Researcher: The target is a LysR family transcriptional regulator from Mogibacterium timidum, possibly just one domain of it, and the binder is a 116-residue nanobody.

Target sequence: MNDLQIDYFMAVATNSSFTKTSEELFVSQPAISKQIALMEKELGVKLFIRNNKRTELTEAGRRYYDFLADTRQRWETSSTRSQSSRELRVRL

Starting nanobody: QVQLVESGGGLVRTGGSLRLSCAASGSTSNILFWKWYRQAPGLQREWIATILISGIVEYASSVEGRFTGSRENEETVYLYLNNLEPEDTAVYYCEVKLIGSTESYWGQGTQVTVSS

Backbone model:
């Protein structure tokens, strides 16, 4: 899991929309979707429930989003991001 | 509720350099990303760069290689403008987006003028 994947996850979760995130970050929607899918594959869980009209967090996605939001001031260190990924896996 | 103040603009000659700053105050612990835009007279506002919470920076192709964004801390980002050309003359704005909010916050802008 890398910094870009976490950044895109946080943005999509905040917007509840891949389309709005694509527009806001000036990055193609397929590129964002690919990074989220790689993140989900690494974690072994889905983070979003997707349908044609809505983007919603799964329970695991909600827990990860809330965890990352709570540790925001620690985002400036790479060890904090690595610990966050391990801690989420323990919680799941 | 975040207030943004851009600074560092000025008059420079072609080929010159400037460093722009965007300083945030208020509830700054929740900033998700920072964006830089510019707007020349009579033109639409142009996206220039996004500084993500991780510190990764993404650039518009028009400025890649000449401009460098960086985050100093949770409250301040920079935009380094190098090899400036008259076409870079514009008001430069920053924008922030907060975690958990659909609202964005904007500064008043800082003027950059590049003379030939």
């Amino acid at each position: 899991m890398n910094d870009l994947q976490i950044d895109y996850f946080m943005a999509v979760a905040t917007n509840s929309s891949f389309t709005k995130t694509s527009e806001e970050l000036f990055v193609s929607q397929p590129a964002i979707s690919k990074q989220i899918a790689l993140m989900e594959k690494e974690l072994g869980v889905k983070l979003f429930i997707r349908n044609n009209k809505r983007t919603e967090l799964t329970e695991a996605g909600r827990r990860y989003y809330d965890f990352l939001a709570d540790t925001r001031q620690r985002w400036e260190t790479s060890s904090t991001r690595s610990q966050s990924s391990r801690e989420l896996r323990v919680r799941l | 509720q975040v207030q943004l103040v851009e600074s560092g603009g000025g008059l420079v000659r072609t080929g010159g350099s400037l460093r722009l700053s965007c300083a945030a105050s208020g509830s700054t612990s929740n900033i998700l990303f920072w964006k830089w835009y510019r707007q020349a007279p009579g033109l639409q506002r142009e996206w220039i760069a996004t500084i993500l919470i991780s510190g990764i920076v993404e650039y518009a192709s028009s400025v890649e290689g000449r401009f460098t964004g960086s985050r100093e801390n949770e409250e301040t980002v920079y935009l380094y403008l190098n090899n400036l050309e008259p076409e870079d003359t514009a008001v430069y704005y920053c924008e922030v987006k907060l975690i958990g909010s659909t609202e964005s916050y904007w500064g008043q802008g800082t003027q950059v003028t590049v003379s030939s």

How does this design sit on the target?

Modeller: All structures and outcomes here are model predictions, with no experimental check. Numbering runs sequentially along each chain and follows no antibody scheme.

The nanobody covers a mostly helical surface. In CDR1, L32 rests on target M10, A11 and T14, while F33 and K35 meet the region of target E24 and L25. CDR2 lies over target D3, L4, D7 and Y8 and reaches R72. In CDR3, K97 engages target N15 and E24, and I99 and G100 meet target Y65. From the framework, W47 touches target F26 and E74 pairs with target R72.

Researcher: Each trial is compared with the reference, the best design so far. What does the replacement L32F do in CDR1?

Modeller: It is computed to be unfavorable. Leucine lies against target M10, A11 and T14, whereas the phenylalanine variant has no reliable placement. A rigid ring may fit this helix face poorly.

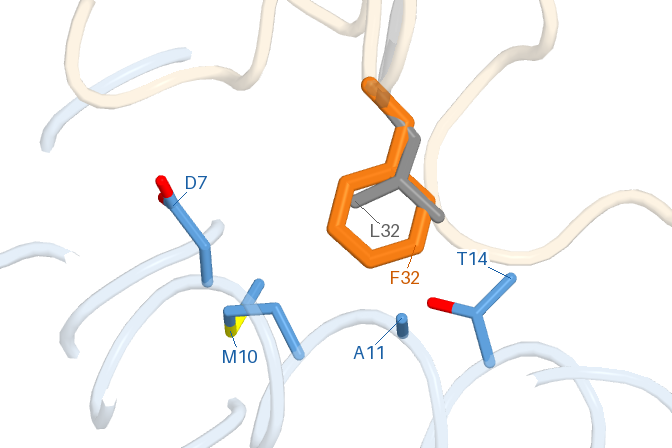
L32F near target D7, M10, A11 and T14, with the old side chain gray, the new one orange and target residues blue. In every panel, a dashed line is a polar contact in that particular model; the text goes by what most predictions agree on, which may be fewer bonds.

Researcher: And L98P, in CDR3?

Modeller: This too is computed to be unfavorable. L98 only grazes target T14, yet with proline the binding arrangement becomes uncertain. Contacts don't explain that, though proline might distort the backbone between the binder's K97 and I99.

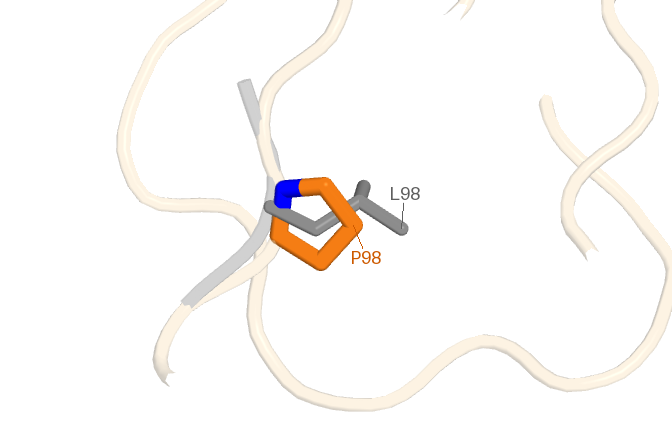
L98P, with no target residue near enough to draw.

Researcher: What about L32I?

Modeller: The replacement is computed to be unfavorable. Leucine's packing on target M10, A11 and T14 gives way to an uncertain pose. Isoleucine is the same size but branches nearer the backbone, so shape seems to matter.

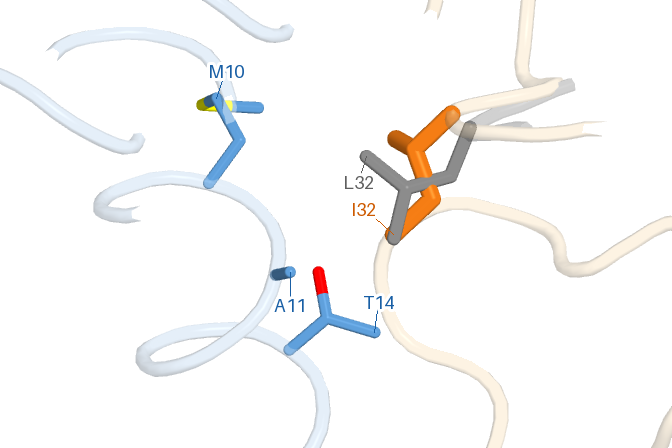
L32I beside target M10, A11 and T14.

Researcher: How does L32R fare?

Modeller: Arginine is computed to be unfavorable, and the complex has no dependable pose. A long, charged side chain probably suits the largely nonpolar patch around target M10 and A11 less well than leucine.

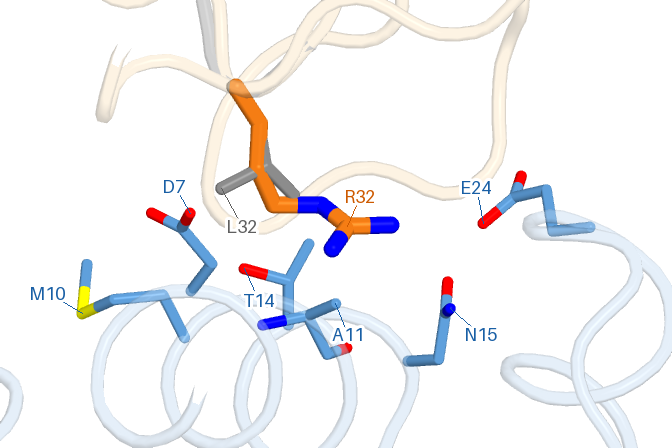
L32R laid onto the earlier design's pose, with target D7, M10, A11, T14, N15 and E24.

Researcher: Next door, what does F33Y do?

Modeller: It is computed to be favorable and becomes the reference. Phenylalanine packs against target E24 and L25, while tyrosine keeps the L25 contact and hydrogen-bonds to E24. The added hydroxyl plausibly suits this border between nonpolar and acidic surface, even though the binder's L32 stops packing on target A11, and K97 on target E24.

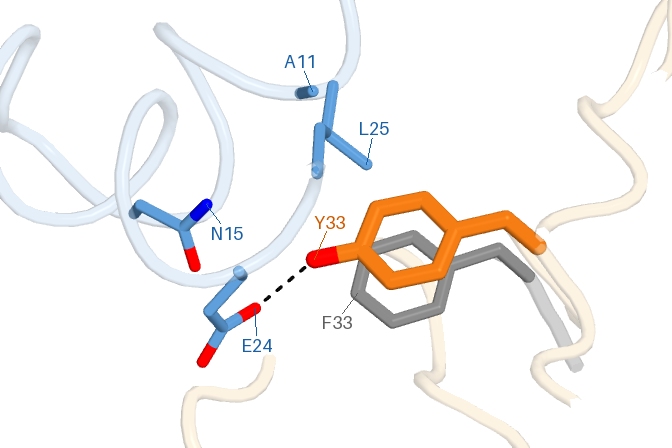
F33Y among target A11, N15, E24 and L25.

Researcher: With Y33 in place, what about I53V in CDR2?

Modeller: That is computed to be strongly unfavorable. Isoleucine lies against target D7 and R72, and with valine the nanobody cannot be placed reliably. The shorter side chain may not reach far enough.

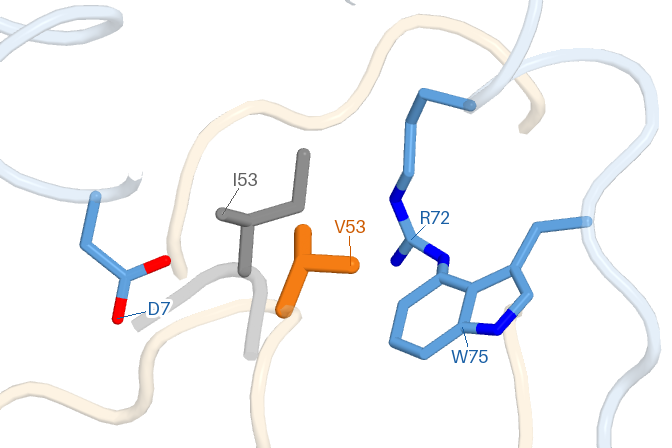
I53V laid onto the earlier design's pose, with target D7, R72 and W75.

Researcher: And I56P in the same loop?

Modeller: Proline is computed to be unfavorable. Isoleucine covers target D3 and L4, but proline only brushes L4. The binder's E58 also loses its hydrogen bond to target Y8, and the salt bridge to target E24 passes from K97 to K35. New packing elsewhere, including E58 on target V27, apparently fails to compensate.

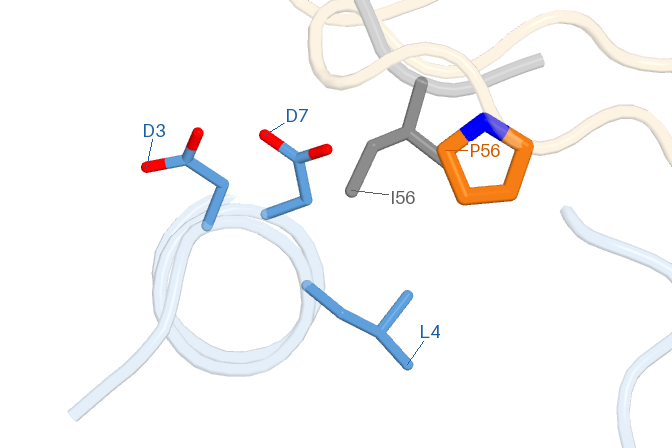
I56P beside target D3, L4 and D7.

Researcher: What happens with S29N in CDR1?

Modeller: It is computed to be neutral, so the reference keeps serine. Both small polar side chains merely skim target R72, which suggests that little depends on this contact.

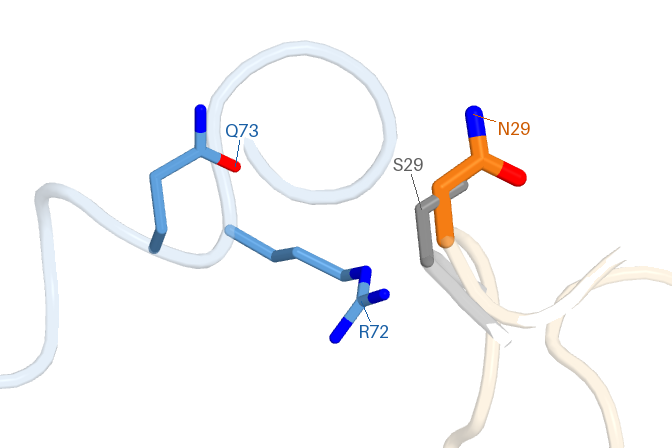
S29N near target R72 and Q73.

Researcher: How about T102K in CDR3?

Modeller: The trial is computed to be unfavorable. Threonine hardly touches target K20, and lysine makes only glancing contact with target T14, N15 and S16. The binder's L32 regains target A11, but the new charge finds no partner and may be repelled by K20.

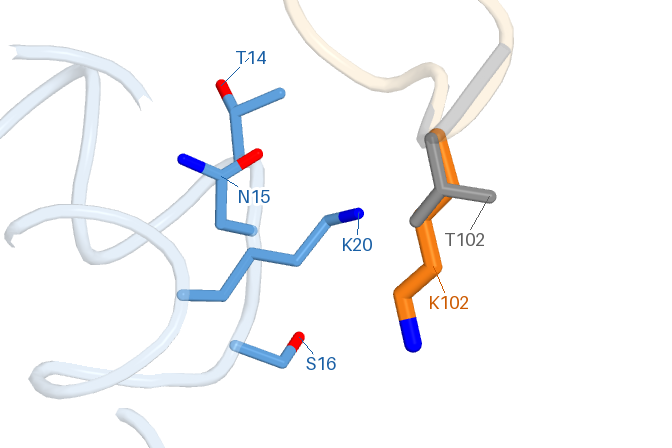
T102K near target T14, N15, S16 and K20.

Researcher: Back in CDR1, what does L32V give?

Modeller: Valine is computed to be unfavorable. It keeps leucine's contacts with target M10 and T14 and adds A11, but the surroundings shift. The binder's Y33 gains target A11 and N15, K35 takes over the E24 salt bridge from K97, and G100 loses its backbone hydrogen bond to target Y65. Leucine may hold the spacing that suits CDR3.

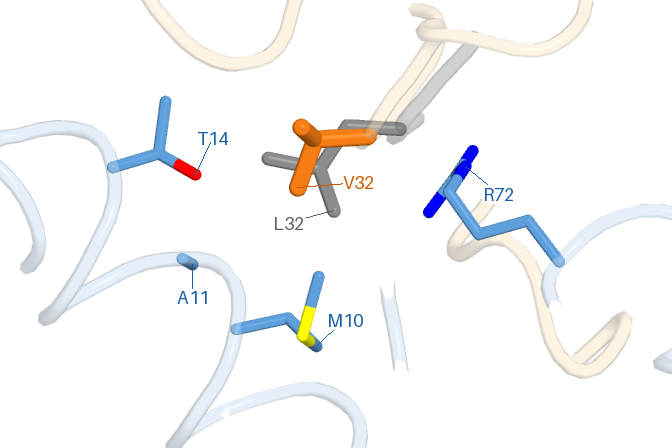
L32V with target M10, A11, T14 and R72.

Researcher: And T102R?

Modeller: This one is computed to be strongly unfavorable. Threonine's faint contact with target K20 goes, and arginine finds no stable partner. The binder's I99 comes off target Y65, although N30 gains a hydrogen bond to target Q73 and L32 regains A11. As with lysine, positive charge near K20 may be the problem.

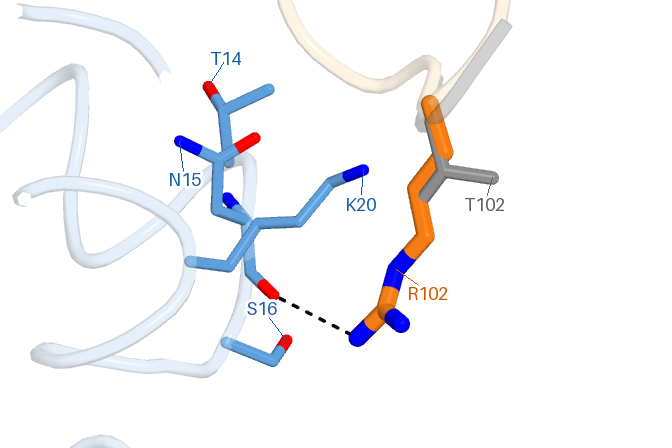
T102R near target T14, N15, S16 and K20.

Researcher: What about L32P?

Modeller: Proline here is computed to be strongly unfavorable. Leucine's packing on target M10 and T14 is replaced by an unresolved arrangement. Proline has less reach and may also bend CDR1.

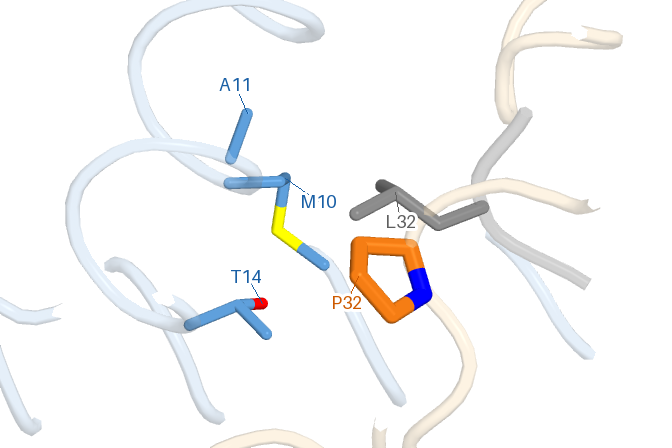
L32P beside target M10, A11 and T14.

Researcher: In CDR2, how does S54G do?

Modeller: It is computed to be strongly unfavorable. Serine sits against target D3 and hydrogen-bonds to target D7 through both side chain and backbone. The glycine variant has no trustworthy pose, perhaps because it lacks the hydroxyl and loosens the loop.

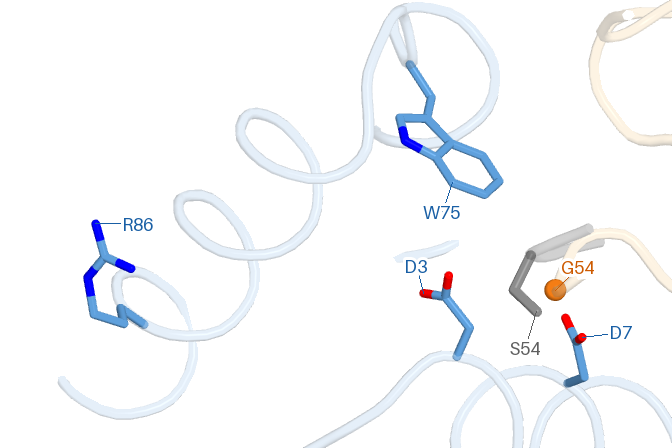
S54G with target D3, D7, W75 and R86.

Researcher: What does K97Y do in CDR3?

Modeller: Tyrosine is computed to be strongly unfavorable. Lysine hydrogen-bonds to target N15 and forms a salt bridge with E24, despite the like charge of target K20 nearby. With tyrosine the placement is uncertain, and a neutral ring cannot supply that charge pairing.

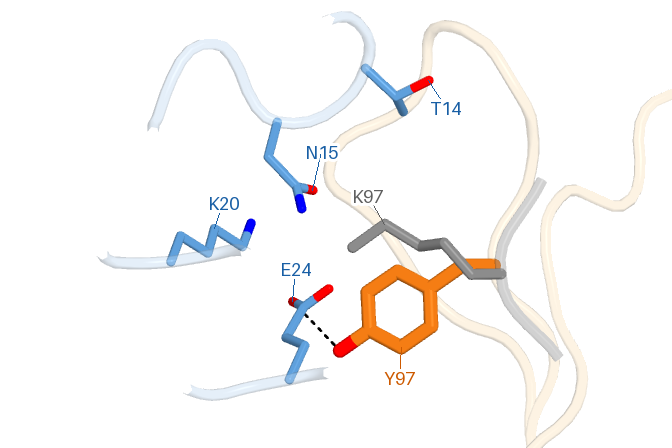
K97Y among target T14, N15, K20 and E24.

Researcher: And K97G?

Modeller: Glycine is also computed to be strongly unfavorable, again without a reliable pose. Since both a large and a tiny replacement do badly, the likely cause is the loss of lysine's bonds to target N15 and E24.

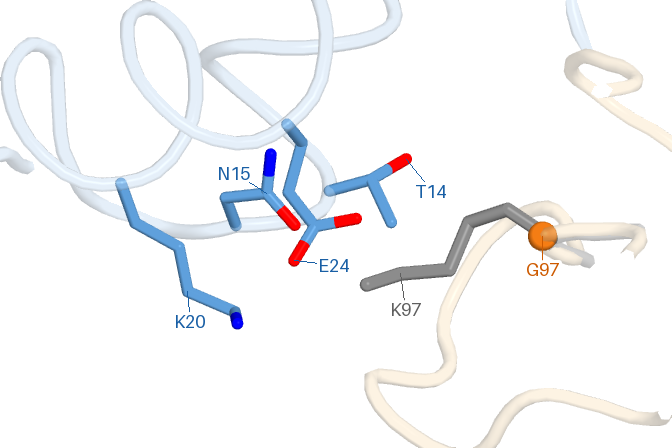
K97G among target T14, N15, K20 and E24.

Researcher: How does L52N fare in CDR2?

Modeller: The replacement is computed to be strongly unfavorable. Leucine spans target D7 and L25, while asparagine leaves the pose in doubt. The two are similar in size, so a polar amide probably substitutes poorly for hydrocarbon against L25.

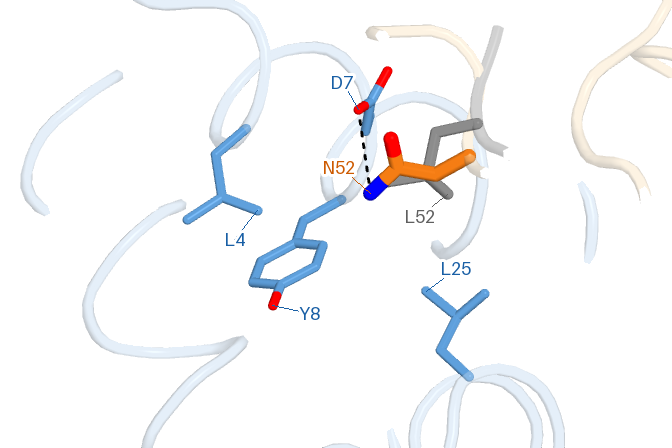
L52N with target L4, D7, Y8 and L25.

Researcher: What about G100R in CDR3?

Modeller: It is computed to be favorable, and the reference now carries F33Y/G100R. Glycine offers only a backbone hydrogen bond to target Y65. Arginine keeps it, packs against Y65 and forms salt bridges with target D66 and D70, while the binder's L32 regains target A11. Unlike at position 102, the added charge finds acidic partners, which likely explains the gain.

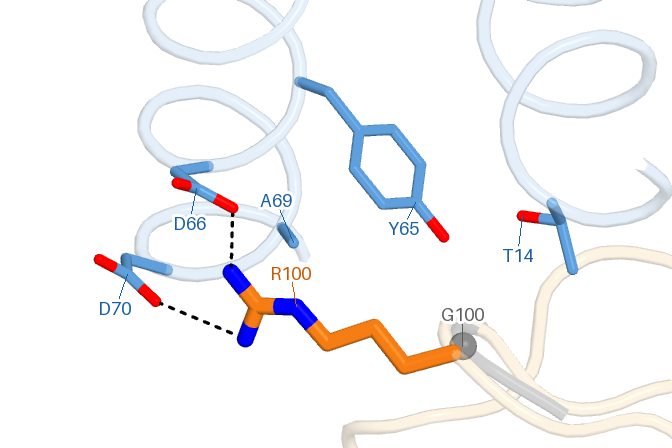
G100R with target T14, Y65, D66, A69 and D70.

Researcher: On that reference, what does S54I do?

Modeller: Isoleucine is computed to be strongly unfavorable. Serine touches target D3 and hydrogen-bonds to D7, and here its backbone also bonds to target R81. The variant adopts a different pose, with I54 against target A60, R63 and Y64 and its backbone bonded to R63. Like glycine, isoleucine has no hydroxyl for D7, which may be what holds the original arrangement.

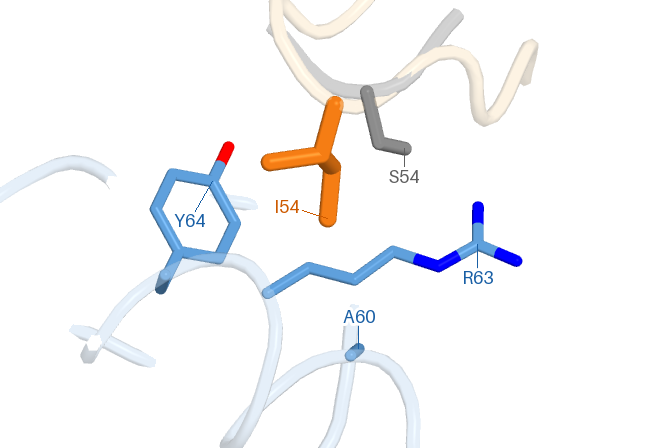
S54I with the old binder laid onto the new pose, beside target A60, R63 and Y64.

Researcher: And I53F?

Modeller: Phenylalanine is computed to be favorable and joins the reference. In the previous reference, isoleucine lies against target R72 and W75. The ring instead settles on target I6 and M10, and the binder's I99 gains target A69. Taken with the valine trial, this suggests that a larger hydrophobic side chain reaches nonpolar surface that shorter ones miss.

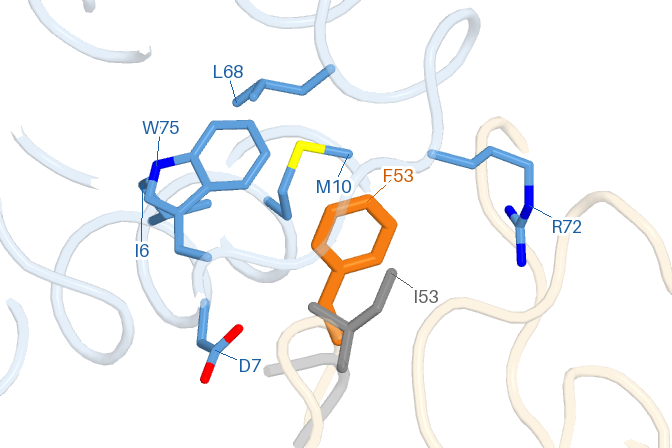
I53F with target I6, D7, M10, L68, R72 and W75.

Researcher: Which design comes out best overall?

Modeller: The one carrying F33Y/I53F/G100R. It is computed to be far more favorable than the start, and its interface is predicted with confidence.

Final nanobody: QVQLVESGGGLVRTGGSLRLSCAASGSTSNILYWKWYRQAPGLQREWIATILFSGIVEYASSVEGRFTGSRENEETVYLYLNNLEPEDTAVYYCEVKLIRSTESYWGQGTQVTVSS

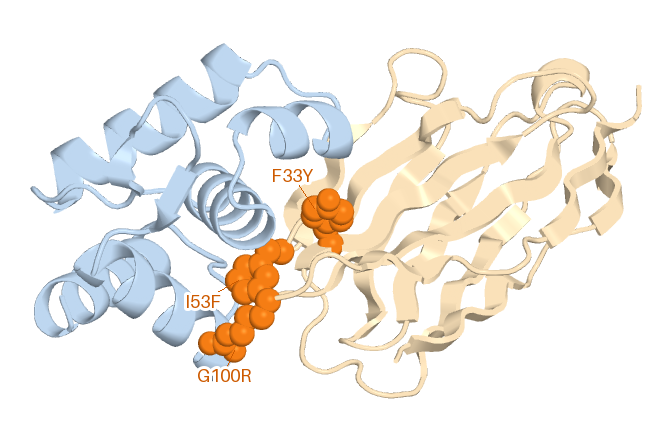
The whole final complex, with the target pale blue, the binder pale orange and the side chains that differ from the start as orange spheres.

Researcher: So what does this target want from a binder?

Modeller: The predictions favor well-shaped hydrophobic side chains on its nonpolar patches. These are the binder's L32 on target M10, A11 and T14, F53 on I6 and M10, L52 on D7 and L25, and I56 on D3 and L4.

Around that core, they favor partners for the target's acidic residues. The binder's S54 offers a small hydroxyl-bearing side chain to D7, and Y33 bonds to E24 while covering L25. K97 links N15 and E24, and R100 lies along Y65 and pairs with D66, though its D70 bridge is absent from the final model.

They disfavor every tested replacement of the binder's L32, S54 and K97, a shorter side chain at 53, asparagine at 52, and proline at 56 or 98. Positive charge is predicted to help beside the target's acids, but is best avoided at binder position 102, near target K20.